Researcher: The target is secoisolariciresinol dehydrogenase: MCCAVDFTVEKFGTLDIFVNNAGIAEGPSPDIRNVELSEFEKVFAVNVKGTFIGMKHAARIMIPQTKGSIVSVSSVASALGGLAPHGYTGSKYAIVGLTKNVAAELGLHGIRVNCVSPYAVATPLALAHLPEEERTEDAWVGFRAFAARNANLQGVELTSNDVADAVVYLSSDEARYISGVNLMVDGGFTSVNHLFRVFR

The starting nanobody, numbered sequentially along its chain, is: QGQLVESGGGLVQPGGSLRLSCADAGSIDSVFGMGWYRQAPGKERELVARIYSTGSTRYADFVKGRFTISRDNAKSTLYLQMNSLKPEDTAMYYCAKTVLYAGSLPYSYWGQGTRVTVSA

Folding the sequences together gives this model.
Amino acid sequence: MCCAVDFTVEKFGTLDIFVNNAGIAEGPSPDIRNVELSEFEKVFAVNVKGTFIGMKHAARIMIPQTKGSIVSVSSVASALGGLAPHGYTGSKYAIVGLTKNVAAELGLHGIRVNCVSPYAVATPLALAHLPEEERTEDAWVGFRAFAARNANLQGVELTSNDVADAVVYLSSDEARYISGVNLMVDGGFTSVNHLFRVFR
Amino acid sequence: QGQLVESGGGLVQPGGSLRLSCADAGSIDSVFGMGWYRQAPGKERELVARIYSTGSTRYADFVKGRFTISRDNAKSTLYLQMNSLKPEDTAMYYCAKTVLYAGSLPYSYWGQGTRVTVSA
Repeated sequence: MCCAVDFTVEKFGTLDIFVNNAGIAEGPSPDIRNVELSEFEKVFAVNVKGTFIGMKHAARIMIPQTKGSIVSVSSVASALGGLAPHGYTGSKYAIVGLTKNVAAELGLHGIRVNCVSPYAVATPLALAHLPEEERTEDAWVGFRAFAARNANLQGVELTSNDVADAVVYLSSDEARYISGVNLMVDGGFTSVNHLFRVFR
Repeated sequence: QGQLVESGGGLVQPGGSLRLSCADAGSIDSVFGMGWYRQAPGKERELVARIYSTGSTRYADFVKGRFTISRDNAKSTLYLQMNSLKPEDTAMYYCAKTVLYAGSLPYSYWGQGTRVTVSA
């Protein structure tokens, strides 16, 4: 992390925008009593510590500049339980906590700190655990069907470009008074619940 | 959530048939369908057949029309009909499915397996 930041400054002279977009998850455990703590710790080391390290090194460059924007990519699992294993979910909530608290410090220096939390996005990572011969159009159809049937917003597929547009907005002068926010890019997925079937 | 339990393995003579079953007791959505895999002693686990959520199927080349994968959604059960069995089909057979956490994180999980022995 620090080497990538230092290379950017050496090549371009400044660091105006920094995006954290790394994460892993653990395997499921059907029983909380049997969760392997080492797996839980790995998830936190990558997702939480890794995010904080990115914020720390970005701040090292941005504080002397008295300008900058830090955006972290979280998940709908940062706002709603039951979507993922315990370690992943806890780590994604922790990114929101770090965003708010780092925003409190860096506000003194004119630096904004936010995160985006997307719903299901079709990326190569979504198929990465499948053997290469199983990464077929049928698999992509399965992903899109899953995303559509569980979505609140119908008739629109969420794409990586949509998430990128939110990141660009939060980094732009159009968002110059937005800091400490967890922006849901989820079509309302975490804001509503259809279990009582009032509308569906 | 979701537990996979294989059954139907056993000892069979060459040319014989077996029907493997995989009971899917869980309710986790199987985004990418389900598959049968096998592992012979000292070998890596390999795909035998997959049925995608679309209903499309794929078979490993060594199957050569001898096996048929199917799913009974009402019973939450995956099947592998194995015909014209050969000694090289001897292996532990596993079913697997892949779930998608938080809409973006695939995770594959496996049953405990059922043994198939084809002896001359």

Modeller: All structures here are computed, so every effect on binding is a prediction rather than a measurement.

Researcher: Does the nanobody bind less or more avidly with L to V at position 100?

Modeller: About equally, by prediction, so the starting design remains the incumbent. In CDR3, leucine and valine both rest against target F143 and F146, which suggests that either aliphatic side chain suits this aromatic patch.

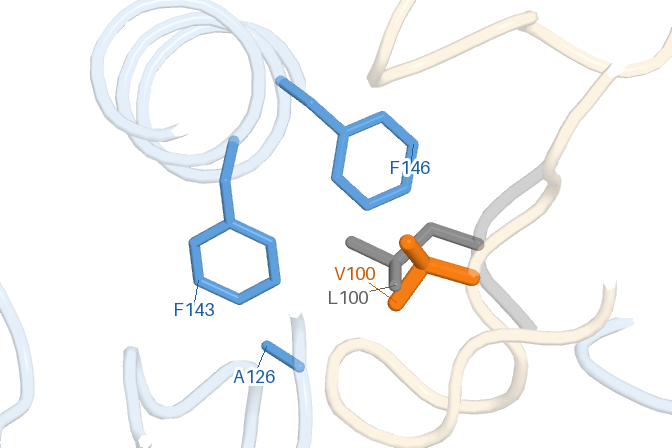
L to V at position 100, with the old side chain gray, the new one orange, and target A126, F143 and F146 blue. Dashes in these pictures mark polar contacts in a single prediction; the description keeps to bonds found in a majority of the models.

Researcher: Is S to P at position 53 an improvement?

Modeller: No, a predicted regression. This CDR2 serine only grazes target G142, and the proline variant has no reliable placement. Proline's constrained backbone may distort the loop.

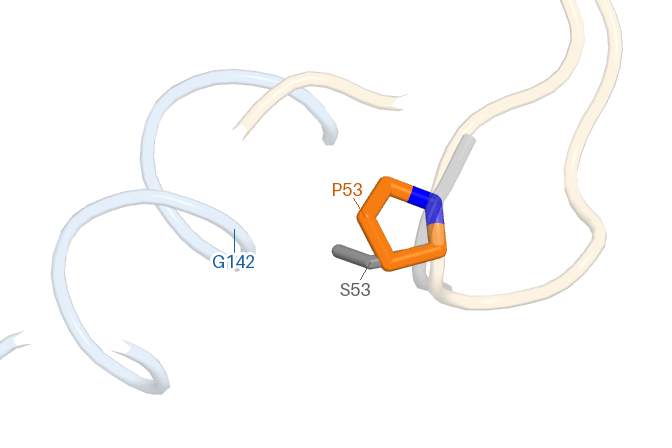
S to P at position 53, beside target G142.

Researcher: Gain, loss or no change from L to E at position 105?

Modeller: A predicted loss. The CDR3 leucine lies against target Y88, while glutamate leaves the binding geometry uncertain. A charged group is probably a poor substitute for hydrocarbon against that ring.

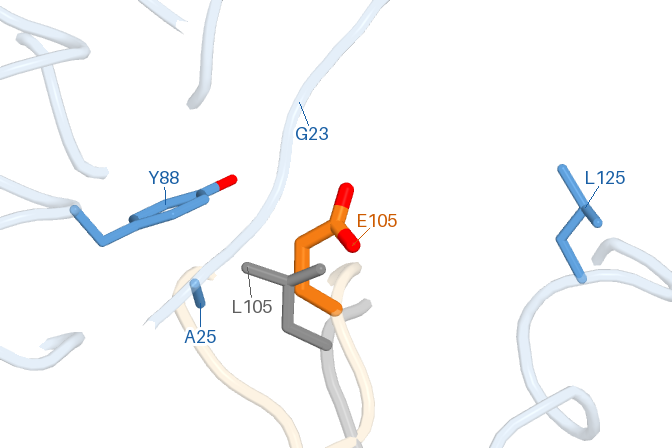
L to E at position 105, with target G23, A25, Y88 and L125.

Researcher: Would S to M at position 56 be a gain or a loss?

Modeller: A computed loss. The CDR2 serine hydrogen-bonds to target D138. Methionine has no hydroxyl to offer that carboxylate, a plausible cause, though the variant yields no dependable complex to inspect.

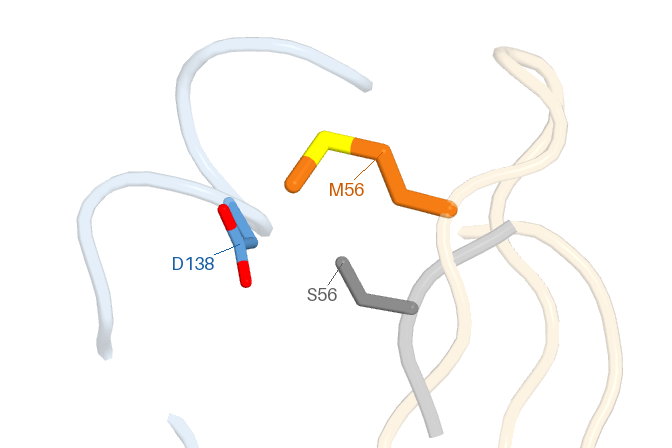
S to M at position 56, beside target D138.

Researcher: With D to L at position 29, is binding weaker or stronger?

Modeller: Weaker, as modelled. In CDR1, the aspartate touches target F146 and forms a salt bridge with target R149. Leucine cannot pair with that charge, and how this variant docks is unclear.

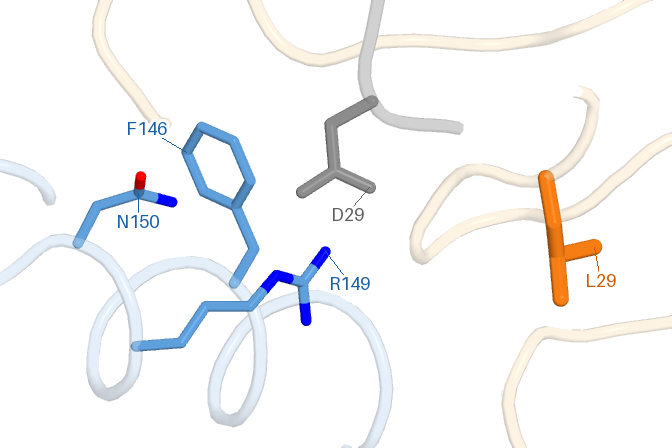
D to L at position 29, the variant laid onto the earlier design's pose, with target F146, R149 and N150.

Researcher: Does P to M at position 106 improve binding?

Modeller: No, it is expected to weaken it. The CDR3 proline sits against target A126 and H129, both helical residues. No trustworthy pose emerges with methionine, whose long, flexible chain may fit poorly there.

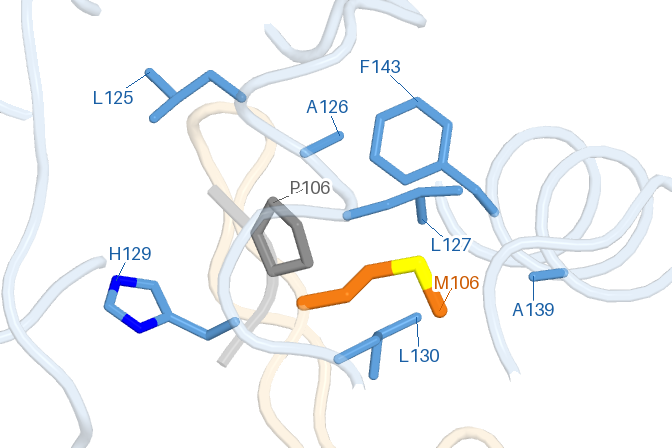
P to M at position 106, with target A126, H129, L130 and their neighbours.

Researcher: Gain, loss or no change from Y to T at position 101?

Modeller: A modelled loss. The CDR3 tyrosine spans target loop residues P28, A84 and P85. Threonine is probably too short to cover that nonpolar surface, although its own contacts are uncertain.

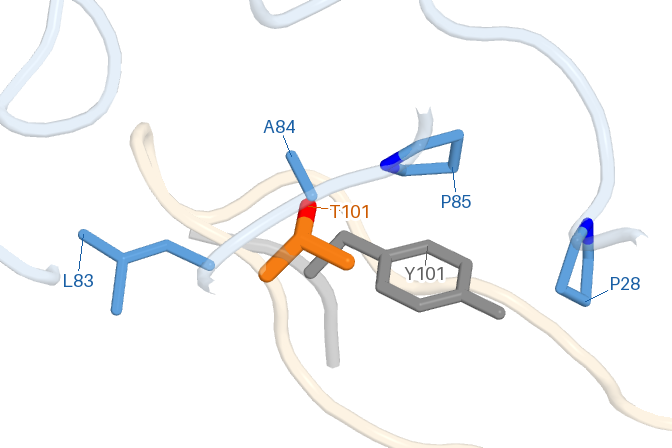
Y to T at position 101, with target P28, L83, A84 and P85.

Researcher: Would S to I at position 53 be a gain or a loss?

Modeller: A large predicted gain, making this the incumbent. Where serine hardly reaches target G142, isoleucine nestles against G142, F146 and R149. It likely fills the space beside the helix's glycine with hydrocarbon, without proline's backbone constraint. Other contacts shift too: binder R58 meets target T136, the backbone of binder D29 hydrogen-bonds to target R149, and binder T54 loses its hydrogen bond to target D138.

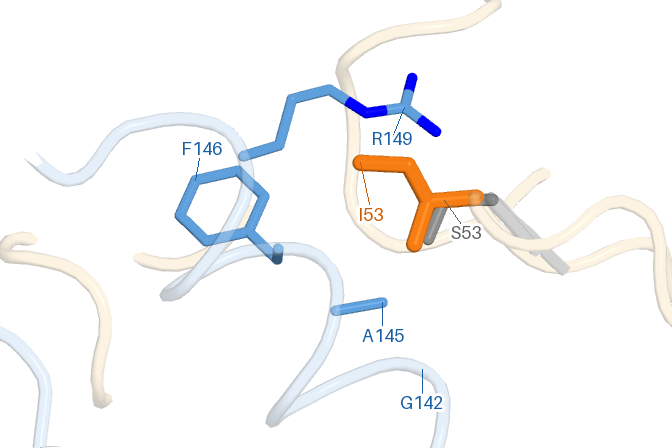
S to I at position 53, the old binder laid onto the new pose, with target G142, A145, F146 and R149.

Researcher: Does P to T at position 106 bind less or more avidly than this incumbent?

Modeller: Far less avidly, by prediction. Proline now rests on target H129 and L130. Threonine trades those contacts for packing and hydrogen bonds with target A126. Elsewhere, binder D29, S56 and S104 lose hydrogen bonds to target R149, D138 and V121, respectively. A polar, branched side chain may seat the loop less well.

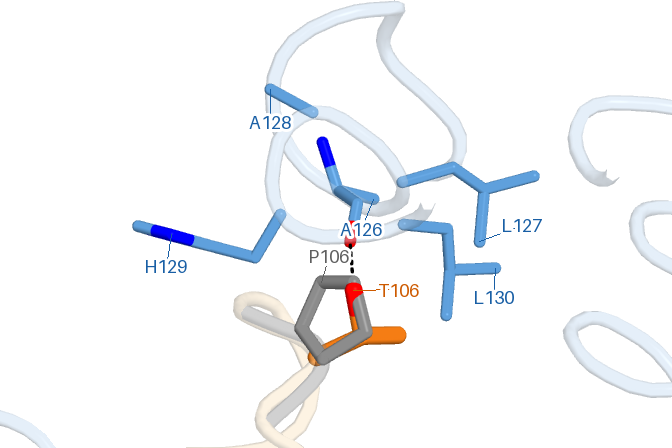
P to T at position 106, with target A126 through L130.

Researcher: Is L to F at position 105 an improvement?

Modeller: No, a large computed regression. Phenylalanine keeps target Y88 and also reaches H129, but binder S104 loses its bond to target V121, and binder Y107 leaves target A25. The bulkier ring may displace its CDR3 neighbours.

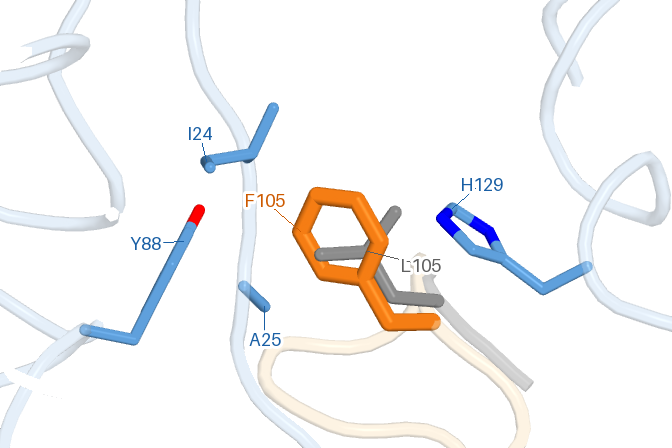
L to F at position 105, with target I24, A25, Y88 and H129.

Researcher: Gain, loss or no change from A to L at position 102?

Modeller: A large predicted loss. This CDR3 alanine touches target Y88 and makes a backbone-to-backbone hydrogen bond with target L83. The leucine variant cannot be placed reliably; such a close approach probably leaves little room for a larger side chain.

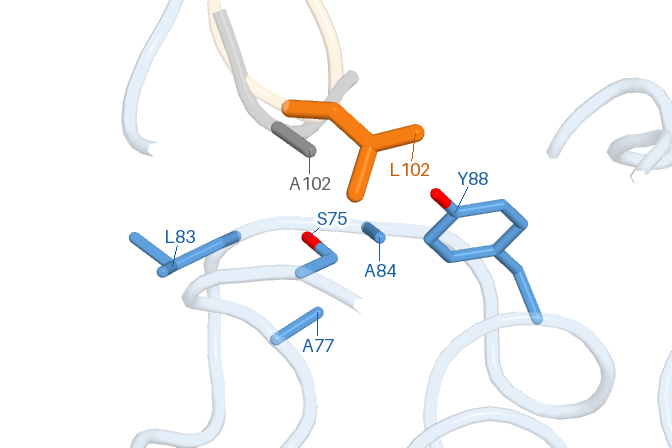
A to L at position 102, with target S75, A77, L83, A84 and Y88.

Researcher: Would S to N at position 30 be a gain or a loss?

Modeller: A modelled gain, and the mutation joins I53 in the incumbent. The CDR1 serine only brushes target F146 and R149, whereas asparagine hydrogen-bonds to target N150. The amide's longer reach seems to outweigh the contacts lost between binder F32 and target L130, and between binder A102 and target Y88.

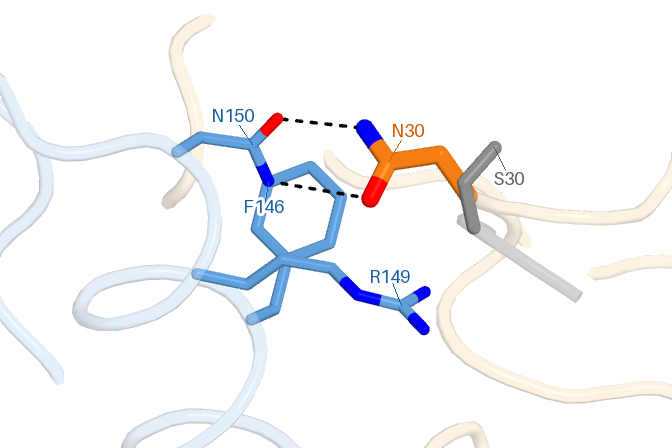
S to N at position 30, with target F146, R149 and N150.

Researcher: Is binding weaker or stronger with S to G at position 104?

Modeller: Weaker, as computed. The CDR3 serine hydrogen-bonds to the backbone of target V121. Glycine merely skims target A126 and F143, and binder L105 and P106 come away from target Y88 and F143, respectively. Losing the hydroxyl while adding flexibility may loosen the loop.

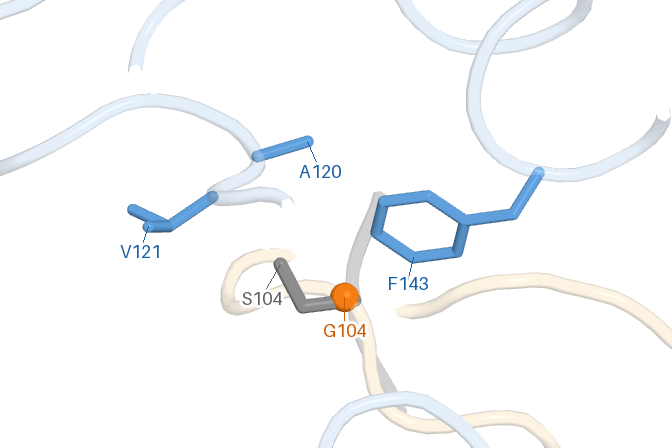
S to G at position 104, with target A120, V121 and F143.

Researcher: On this incumbent, is D to L at position 29 an improvement?

Modeller: No, a large predicted regression. Here binder D29 hydrogen-bonds to target R149 through its backbone, and leucine makes no consistent contact. Leucine has the same backbone, so the contacts don't fully explain this. Both trials of this mutation suggest that aspartate better suits the arginine's surroundings.

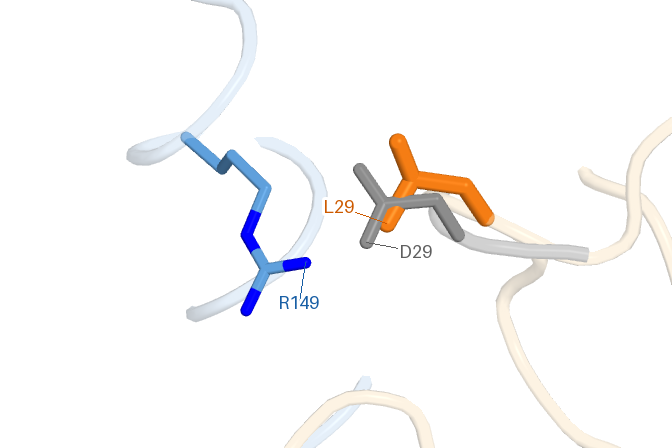
D to L at position 29, beside target R149.

Researcher: Gain, loss or no change from P to A at position 106?

Modeller: Essentially no predicted change, so the incumbent keeps proline. Its ring contacts target H129, L130 and F143, while alanine touches target L127 and L130 and bonds backbone to backbone with A126. Binder S56 and S104 lose their hydrogen bonds, as they do with threonine, so those losses alone cannot explain that trial. A compact, nonpolar side chain may be what matters.

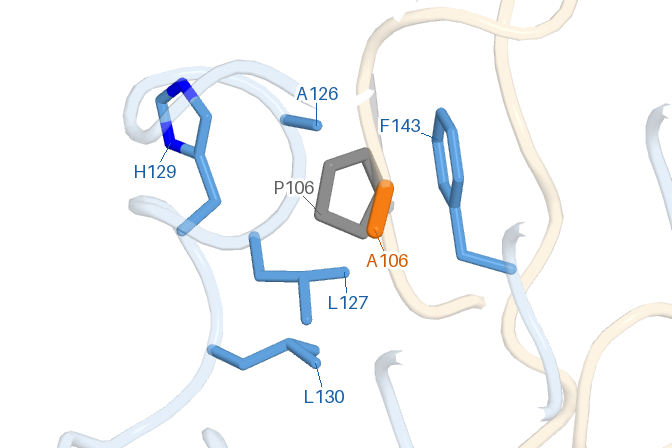
P to A at position 106, with target A126, L127, H129, L130 and F143.

Researcher: Would G to K at position 103 be a gain or a loss?

Modeller: A large computed loss. This CDR3 glycine makes only glancing contact with target A120 and F146, and lysine gives no credible docking. The loop may need glycine's flexibility, or lack room for a long, charged side chain.

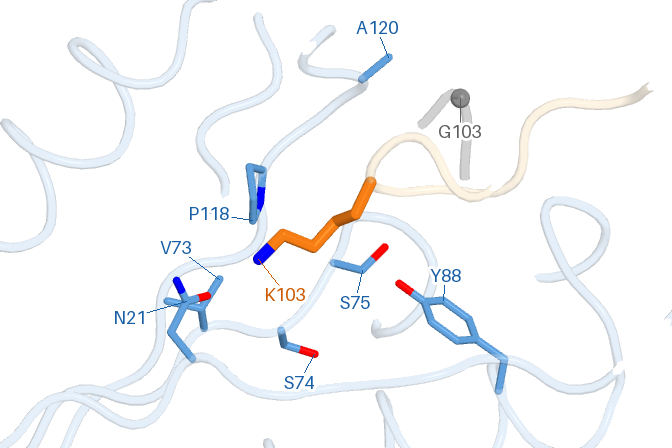
G to K at position 103, the variant laid onto the earlier design's pose, with target residues including S75, Y88, P118 and A120.

Researcher: Which design is best overall?

Modeller: The one carrying S to I at position 53 and S to N at position 30, predicted to bind far better than the start: QGQLVESGGGLVQPGGSLRLSCADAGSIDNVFGMGWYRQAPGKERELVARIYITGSTRYADFVKGRFTISRDNAKSTLYLQMNSLKPEDTAMYYCAKTVLYAGSLPYSYWGQGTRVTVSA

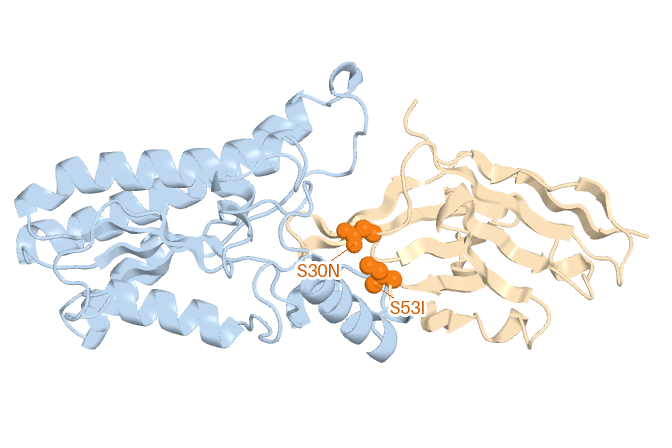
The final complex, with the target pale blue, the binder pale orange, and binder N30 and I53 as orange spheres.

Researcher: What does this target want from a binder?

Modeller: The predictions favor hydrophobic cover on the target helix around G142, F143 and F146, supplied by binder F32, I53 and either leucine or valine at 100. Polar partners flank that patch: binder D29 and N30 meet target R149 and N150, and binder S56 meets target D138. Framework Y37 and R50 of the binder engage target E134, though they, like F32, go untested.

In the binder's CDR3, the predictions favor a broad tyrosine ring at 101, small residues at 102 and 103, serine's hydroxyl at 104, leucine at 105, and proline or alanine at 106. They disfavor leucine at 29, proline at 53, methionine at 56, extra bulk at 102 or 103, an acidic or aromatic replacement at 105, and long or polar side chains at 106.